# Reshaping a minibinder against a UbiD family decarboxylase

The target, a UbiD family decarboxylase from Bacillota (possibly one domain of it): MAGIGDYISKTDIQLIKNKISTLQELPLETFHKNIKAISYLTYLLEKVGIKPIIVGGHAVEIYTLGQYTTVDVDIVLSGRELAREIFEELSFAKGQGFRHWYHEELGLPIEIPDDILAGSMDRIIQVTIEEGFHVYVIGIEDLILDRARAAVYWNSSGDREWSLLLMNAQYEEIDFEYLENEAKKEPDDSVFKLIIDLRNETEKYLNG

The starting binder, 66 residues long: MKHRKFKFQLTRKLGRAFKNGGDFKEVIKEVRKENPEVPDEIFKSQAKKMLKFLGLFDEDIERLLQ

Structure prediction before any mutation:
Amino acid sequence: MAGIGDYISKTDIQLIKNKISTLQELPLETFHKNIKAISYLTYLLEKVGIKPIIVGGHAVEIYTLGQYTTVDVDIVLSGRELAREIFEELSFAKGQGFRHWYHEELGLPIEIPDDILAGSMDRIIQVTIEEGFHVYVIGIEDLILDRARAAVYWNSSGDREWSLLLMNAQYEEIDFEYLENEAKKEPDDSVFKLIIDLRNETEKYLNG
Amino acid sequence: MKHRKFKFQLTRKLGRAFKNGGDFKEVIKEVRKENPEVPDEIFKSQAKKMLKFLGLFDEDIERLLQ
């Protein structure tokens, strides 16, 4: 049975432990501390072939320059056994099942809602956090779709506003053919209609 | 929320400048010019919030918002 020691050197593990220890002492705002911690975690996870993808609130926070805030980090990853070893090596405490982890000293709660991305792996982006460290983030189209579903299925006016902000902020980067085609796959046309309404509204802001 | 156009534009242009290594001072100048109806206090408050999110220190932000 292969453990993390077969993939990750003791030097790399100690490097990341030192980075986390240093991070705990820095006077950083929650978002920046969280994103740095995730980039260090990503470094080790990639050594074992796991690519964690930031989804949910922190993804919205990244794309909107902090107009949305959250305390939880949502990531999608697979390879539970090796991921567990890495979390535990870095002093994360296990919460409910594999889905919840907490680093007490960093004050960092991690939620793992799924092991399969609800979206395209080809559309994820890589964001450099510091030299040698990065995070992966869900693509903007799949994120907008996620927010639009919440707006429709949970009747959330807040998520409609975040969908609009995301679409406006990232307009030139959005593959609208992909986004609209994915919206058509929903059980009825409510999400698709919302996406069209948001696009029309966004283009009005851009052209007016 | 009031001033939606201004906030959307500022978010989009600052985000792009950050990604591509652009000039924050020129972005701020451009967005001010295109949104003259936005009171200076509101403009500076929103711009400061976004620039802090991007990791700029307060002294650099003050310089940019002069």

The site on the target is largely helical. One part includes Phe31, His32 and the stretch from Glu61 to Thr69, where a helix gives way to a loop. Another runs from Glu161 to Glu173, joined by Tyr205 and Leu206.

Every structure and outcome here comes from computation, with no measured affinity behind it. Each mutant is compared with the baseline, the best design so far, and mutations always refer to the binder. The first baseline is the starting binder, which cannot be placed on the target with confidence.

## Helices 1 and 3 of the binder

With p.Asn20Arg, the predicted association of this binder with the target seems to hold. The mutation puts a long, positively charged side chain on helix 1, but the binder still has no reliable placement, so there are no contacts to compare. The baseline stays.

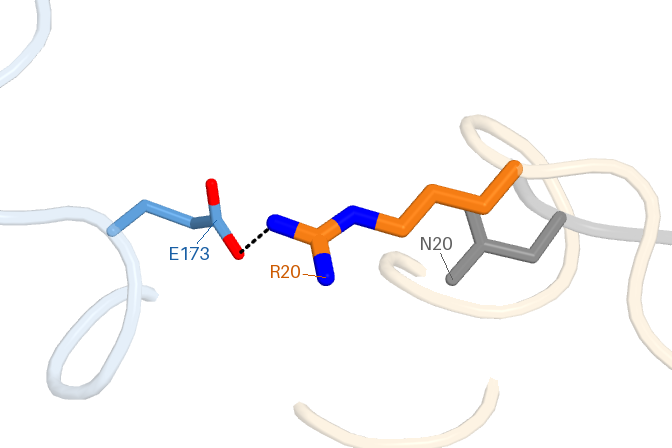
The p.Asn20Arg mutation beside target Glu173, with the old side chain in gray, the new one in orange and the target in blue. The close-ups each come from a single predicted structure, whose polar contacts are dashed; only those that persist from model to model count as bonds in the text.

The next mutant combines p.Thr11Val, p.Asn20Arg and p.Phe53Tyr, and its predicted affinity for the target improves. A defined complex now appears. On helix 1, Val11 nestles against target Thr64, Leu65 and Ala169, while Arg20 forms a salt bridge with target Glu173. On helix 3, Tyr53 lies against target Phe31, His32, Glu61, Leu65 and Gly66, and hydrogen-bonds to Glu61.

Valine is about the size of threonine but has no hydroxyl to bury, whereas tyrosine adds a hydroxyl beside an acidic partner. Both changes make chemical sense, though this mutant cannot divide the credit, and Arg20 alone was not enough. All three mutations enter the baseline.

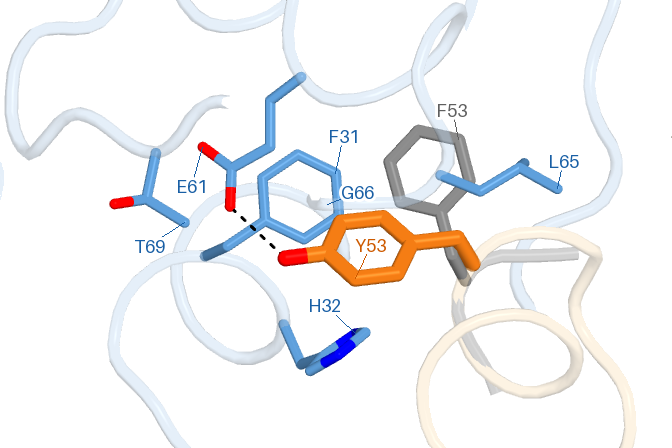
The p.Phe53Tyr mutation among target Phe31, His32, Glu61, Leu65, Gly66 and Thr69, with the old binder laid onto the new pose.

## The end of helix 1 near target Glu172 and Glu173

Put simply, p.Lys19Glu with p.Arg20Leu is predicted to make this binder stick far less tightly. In the baseline, Lys19 rests against target Glu173 and Arg20 pairs with its charge. The mutant removes both positive charges and brings a negative one near that glutamate, which plausibly explains why the complex is no longer well defined.

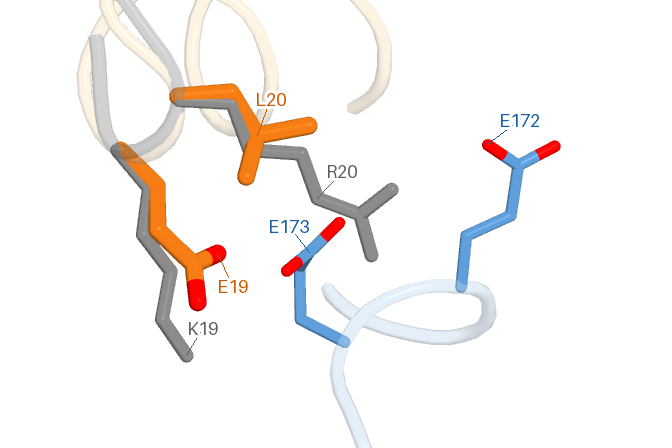
The p.Lys19Glu and p.Arg20Leu mutations near target Glu172 and Glu173, laid onto the baseline pose.

With p.Arg16Asn and p.Lys19Ala, the modelled association deteriorates sharply. Arg16 had a salt bridge to target Glu172, and Lys19 reached Glu173. Their replacements are short and neutral, and the binder's placement becomes uncertain. No negative charge is added this time, so simply losing long basic side chains here may be costly.

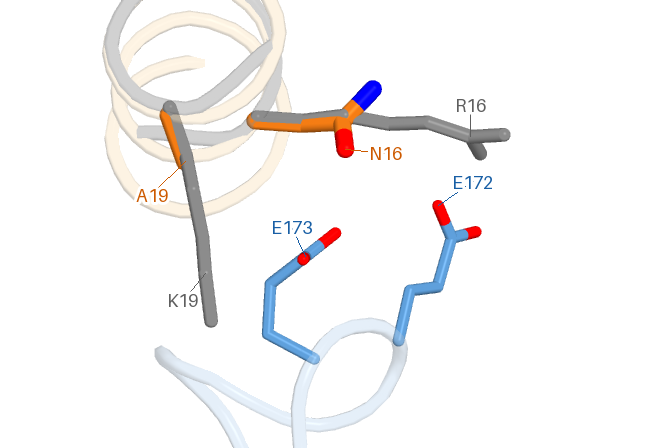
The p.Arg16Asn and p.Lys19Ala mutations near target Glu172 and Glu173, laid onto the baseline pose.

## Along helix 1, from position 4 to position 19

The pair p.Val11Thr and p.Lys19Arg weakens predicted affinity for the target, and no dependable pose remains. Threonine returns a polar group to the spot where Val11 meets target Thr64, Leu65 and Ala169. Arginine keeps the charge of Lys19, which lay against target Glu173, but changes its shape. The hydroxyl is a natural suspect, although either mutation could be responsible.

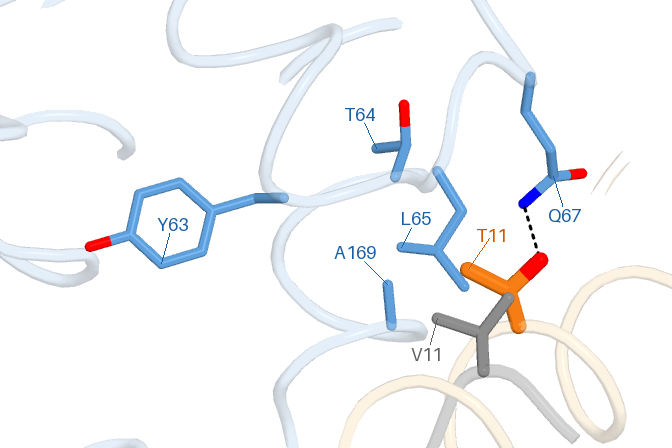
The p.Val11Thr mutation near target Tyr63, Thr64, Leu65, Gln67 and Ala169.

In short, p.Lys7Ala is expected to leave this binder sticking about as tightly as before. Lys7 only grazes target Gln67, and alanine does the same. Elsewhere, binder Phe8 gains contact with target Asn168 and binder Gln46 hydrogen-bonds to Gln67, without a clear net benefit. Position 7 appears peripheral, and the baseline keeps its lysine.

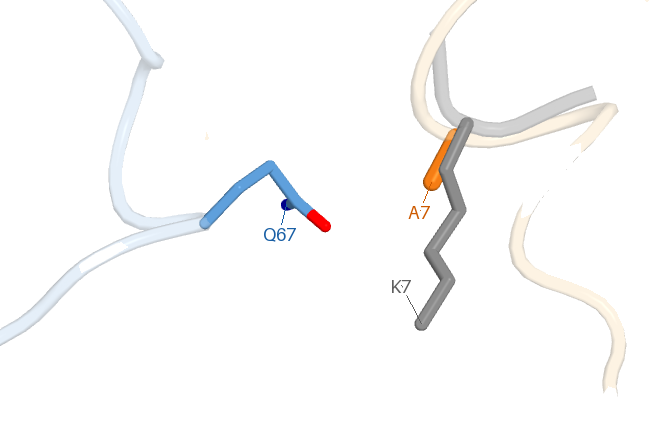
The p.Lys7Ala mutation beside target Gln67.

With p.Arg4His, p.Val11Lys and p.Phe57Leu, the computed association falls off steeply and the pose becomes unreliable. In the baseline, Arg4 brushes target Tyr205, and Phe57, in a binder loop, leans on target Glu130. Both give way to smaller residues. Lysine at position 11 also brings a charge to the largely nonpolar patch around target Leu65 and Ala169, a likely liability that this mutant does not isolate.

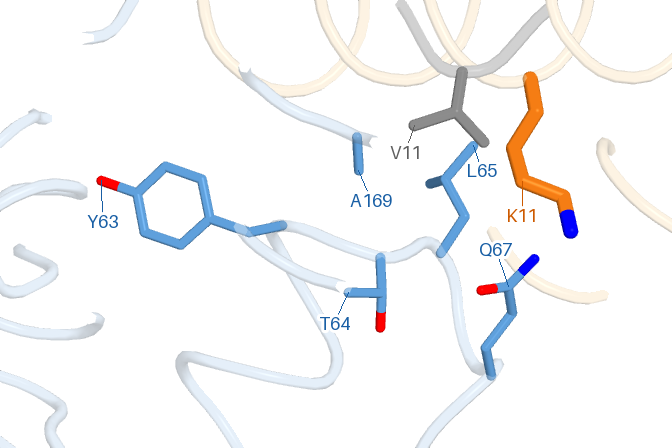
The p.Val11Lys mutation near target Tyr63, Thr64, Leu65, Gln67 and Ala169.

## Positions 4, 11, 12 and 53

Together, p.Val11Trp, p.Arg12Leu and p.Tyr53His greatly weaken predicted affinity, leaving no trustworthy complex. Tryptophan may be too bulky for the space valine fills. Leucine lacks the reach and polar tip of Arg12, which lay along target Asn168, Ala169 and Leu206. Histidine may neither cover target Phe31 and Leu65 nor reach Glu61 as tyrosine does. Any of these could contribute.

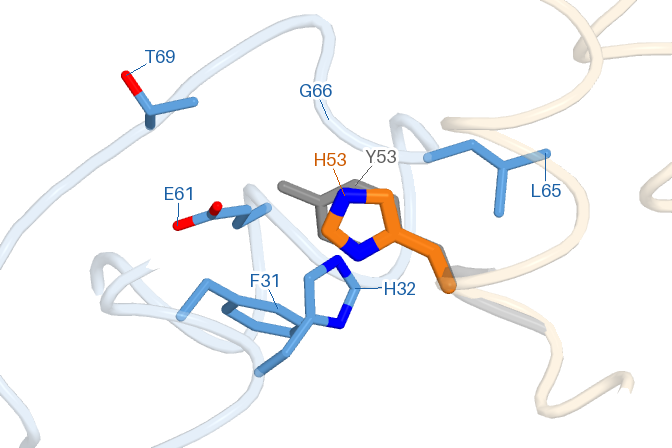
The p.Tyr53His mutation among target Phe31, His32, Glu61, Leu65, Gly66 and Thr69, laid onto the baseline pose.

On its own, p.Arg4Leu is predicted to make this binder stick less tightly. Arg4 makes only glancing contact with target Tyr205, yet with leucine the binder cannot be placed reliably. That faint contact does not explain the loss.

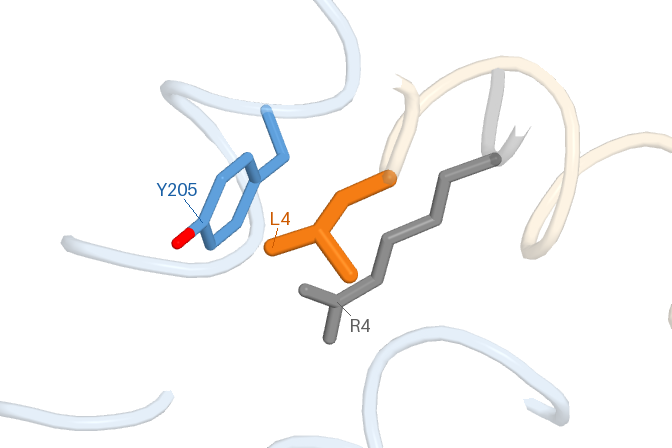
The p.Arg4Leu mutation beside target Tyr205.

With p.Tyr53Leu, the modelled association also seems to deteriorate, and the pose is again in doubt. Leucine has neither the flat ring that lay against target Phe31, His32, Leu65 and Gly66 nor the hydroxyl that can bond to Glu61. This single mutation suggests that being hydrophobic is not sufficient at position 53. The baseline still carries just Val11, Arg20 and Tyr53 as changes from the start.

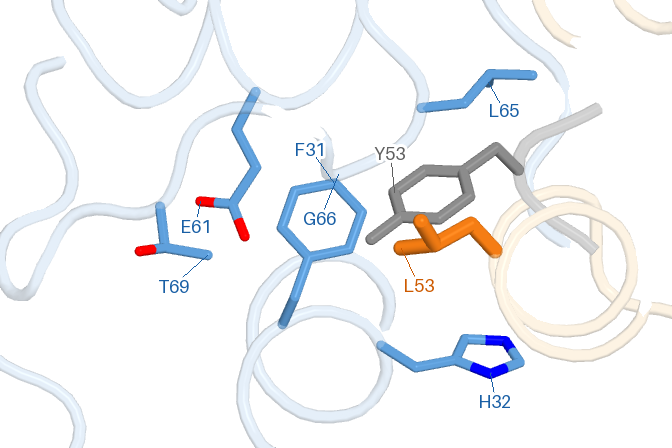
The p.Tyr53Leu mutation among target Phe31, His32, Glu61, Leu65, Gly66 and Thr69, with old and new side chains shown.

## Around target Leu65

The combination of p.Arg16Lys and p.Met50Arg improves predicted affinity for the target. Lys16 preserves the salt bridge to target Glu172. On helix 3, Met50 merely lay against target Leu65, whereas Arg50 keeps that contact and adds a hydrogen bond to the Leu65 backbone. Arginine can do both because it has a nonpolar stem and a tip rich in hydrogen-bond donors.

Other binder residues adjust as well. Arg4 gains a salt bridge with target Glu161 and settles against Tyr205, and Phe8 meets target Asn168. Meanwhile, Tyr53 lets go of target His32, and Phe57 of target Glu130. The new backbone bond is an appealing explanation, but the gain belongs to the pair, and both mutations join the baseline.

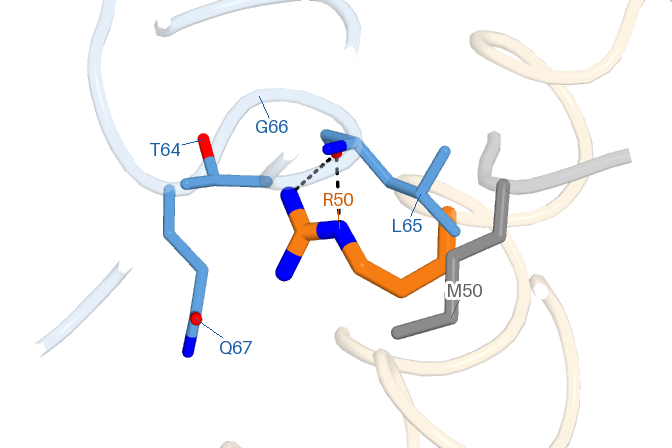
The p.Met50Arg mutation near target Thr64, Leu65, Gly66 and Gln67.

Put simply, p.Gly15Val is predicted to make this binder stick much more tightly. Glycine has no side chain and hardly reaches target Leu65, while valine sits firmly against it, probably filling a gap with nonpolar surface. Replacing a flexible glycine may also steady helix 1.

Nearby, the backbone of binder Phe8 gains a hydrogen bond to target Asn168, and Arg12 trades its bond to that residue's backbone for one to its side chain. Binder Lys19 gives up a salt bridge with target Glu173 and hydrogen-bonds to Gln170. This large gain follows from a single mutation, and Val15 enters the baseline.

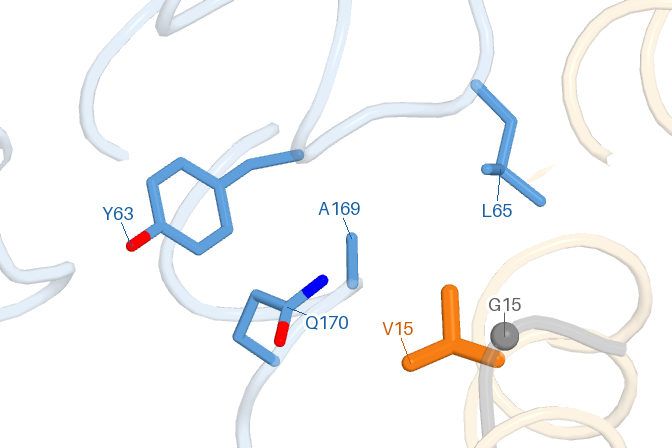
The p.Gly15Val mutation near target Tyr63, Leu65, Ala169 and Gln170.

## Helix 1 against target Glu161 to Glu173

With p.Arg4Gln, p.Phe8Tyr and p.Arg12Ala, the predicted association deteriorates markedly. Gln4 still lies against target Tyr205 and even hydrogen-bonds to it, but the salt bridge to Glu161 is gone. Tyr8 retains the contacts of Phe8 with target Leu165, Asn168 and Tyr205, but loses Leu164. Ala12 is too short to keep the hydrogen bond to target Asn168 and only skims Leu206. Each position gives something up, so none can be singled out.

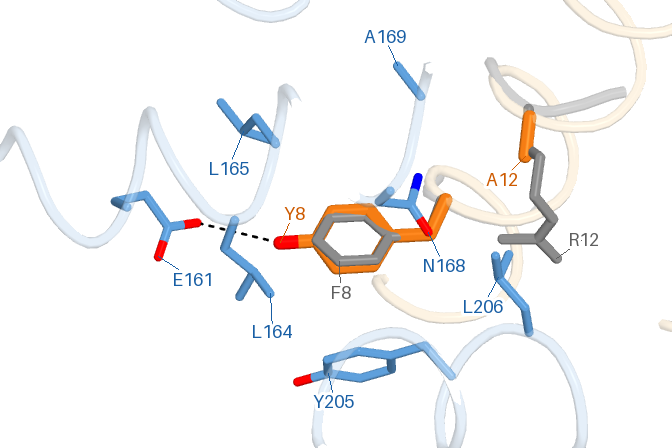
The p.Phe8Tyr and p.Arg12Ala mutations near target Glu161, Leu164, Leu165, Asn168, Ala169, Tyr205 and Leu206.

The set p.Arg4Met, p.Lys16Ile and p.Lys19Met severely weakens expected affinity. Met4 keeps contact with target Tyr205 but cannot pair with Glu161. Ile16 rests on target Glu173 in place of the salt bridge to Glu172. Met19 leaves target Gln170 and Glu173 for Tyr63, Ile125 and Val127.

The whole binder shifts. Its Arg12 now meets target Gln170 and Glu172, and its Leu14 meets target Leu65. Phe8 loses target Leu164 and the backbone bond to Asn168, and Val11 loses target Gln67. The new hydrophobic contacts apparently do not make up for the charged and polar ones that held helix 1 in place.

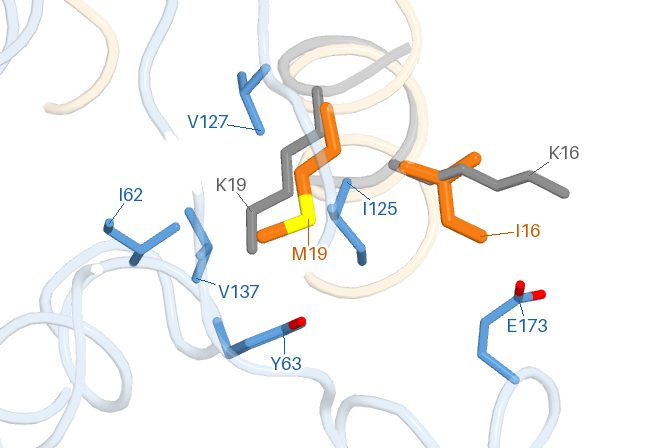
The p.Lys19Met and p.Lys16Ile mutations with target Ile62, Tyr63, Ile125, Val127, Val137 and Glu173, with the old binder laid onto the new pose.

In plain terms, p.Arg12Trp, p.Val15Leu and p.Lys19Tyr are predicted to make this binder stick far less tightly. No credible pose survives. Aromatic rings replace the flexible side chains that hydrogen-bonded to target Asn168 and Gln170, and a larger residue replaces the valine against target Leu65. Crowding and lost polar contacts are both plausible causes, so leucine at position 15 cannot be judged separately.

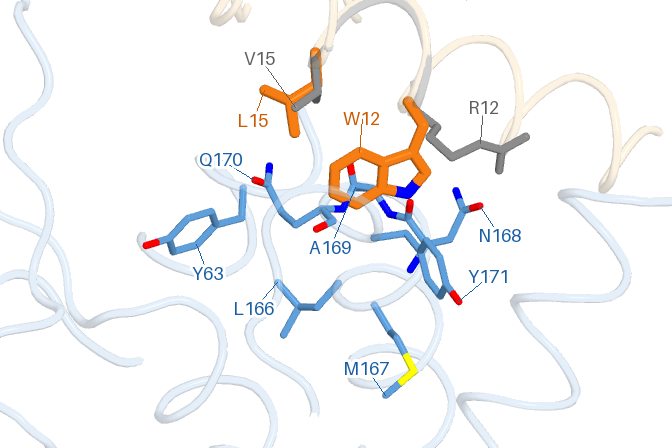
The p.Arg12Trp and p.Val15Leu mutations near target Tyr63 and Leu166 through Tyr171, laid onto the baseline pose.

## Position 53 and target Glu61

With p.Tyr53Phe, the computed association seems to deteriorate. The ring still lies against target Phe31, Glu61, Leu65 and Gly66, and also touches Ile62, but the hydrogen bond to Glu61 disappears. Since only the hydroxyl is removed, that bond very likely contributes to the advantage of tyrosine. The baseline keeps Tyr53.

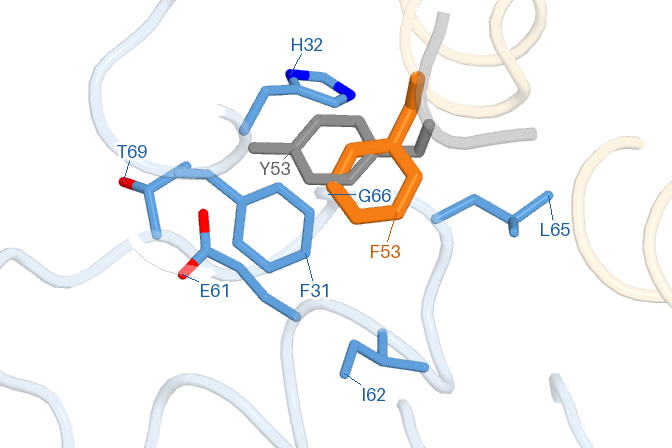
The p.Tyr53Phe mutation among target Phe31, His32, Glu61, Ile62, Leu65, Gly66 and Thr69.

## What the target asks of a binder

The best design overall carries p.Thr11Val, p.Gly15Val, p.Arg16Lys, p.Asn20Arg, p.Met50Arg and p.Phe53Tyr. It is predicted to bind far better than the starting binder, through a confidently modelled interface.

Its sequence: MKHRKFKFQLVRKLVKAFKRGGDFKEVIKEVRKENPEVPDEIFKSQAKKRLKYLGLFDEDIERLLQ

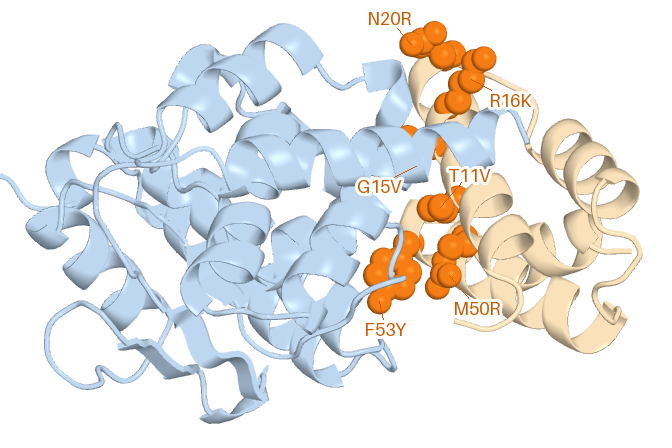
The final complex, with the target in pale blue, the binder in pale orange and the side chains that differ from the start as orange spheres.

The predictions favor a nonpolar core around target Leu65, formed by binder Val11, Val15, Leu54, the ring of Tyr53 and the stem of Arg50. Compact valines suit positions 11 and 15. Position 53 does best with tyrosine, which offers both a ring and a hydrogen bond to target Glu61. Arg50 bonds to the backbone of target Leu65 and Gly66, while binder Phe8 covers target Leu164, Leu165, Asn168 and Tyr205.

Around that core, the predictions favor long basic side chains on the binder: Arg4 for target Glu161, Arg12 for Asn168, lysine or arginine at position 16 for Glu172, Lys19 for Gln170 and Glu173, and Arg20 for Glu173. Position 7, by contrast, tolerates alanine.

They disfavor trading those basic residues for neutral or acidic ones, putting polar or bulky side chains at position 11, leaving glycine at position 15, and removing the hydroxyl at position 53. The preferences at positions 4, 15 and 53 have the support of single mutations, while the others are inferred from combined mutants and modelled contacts.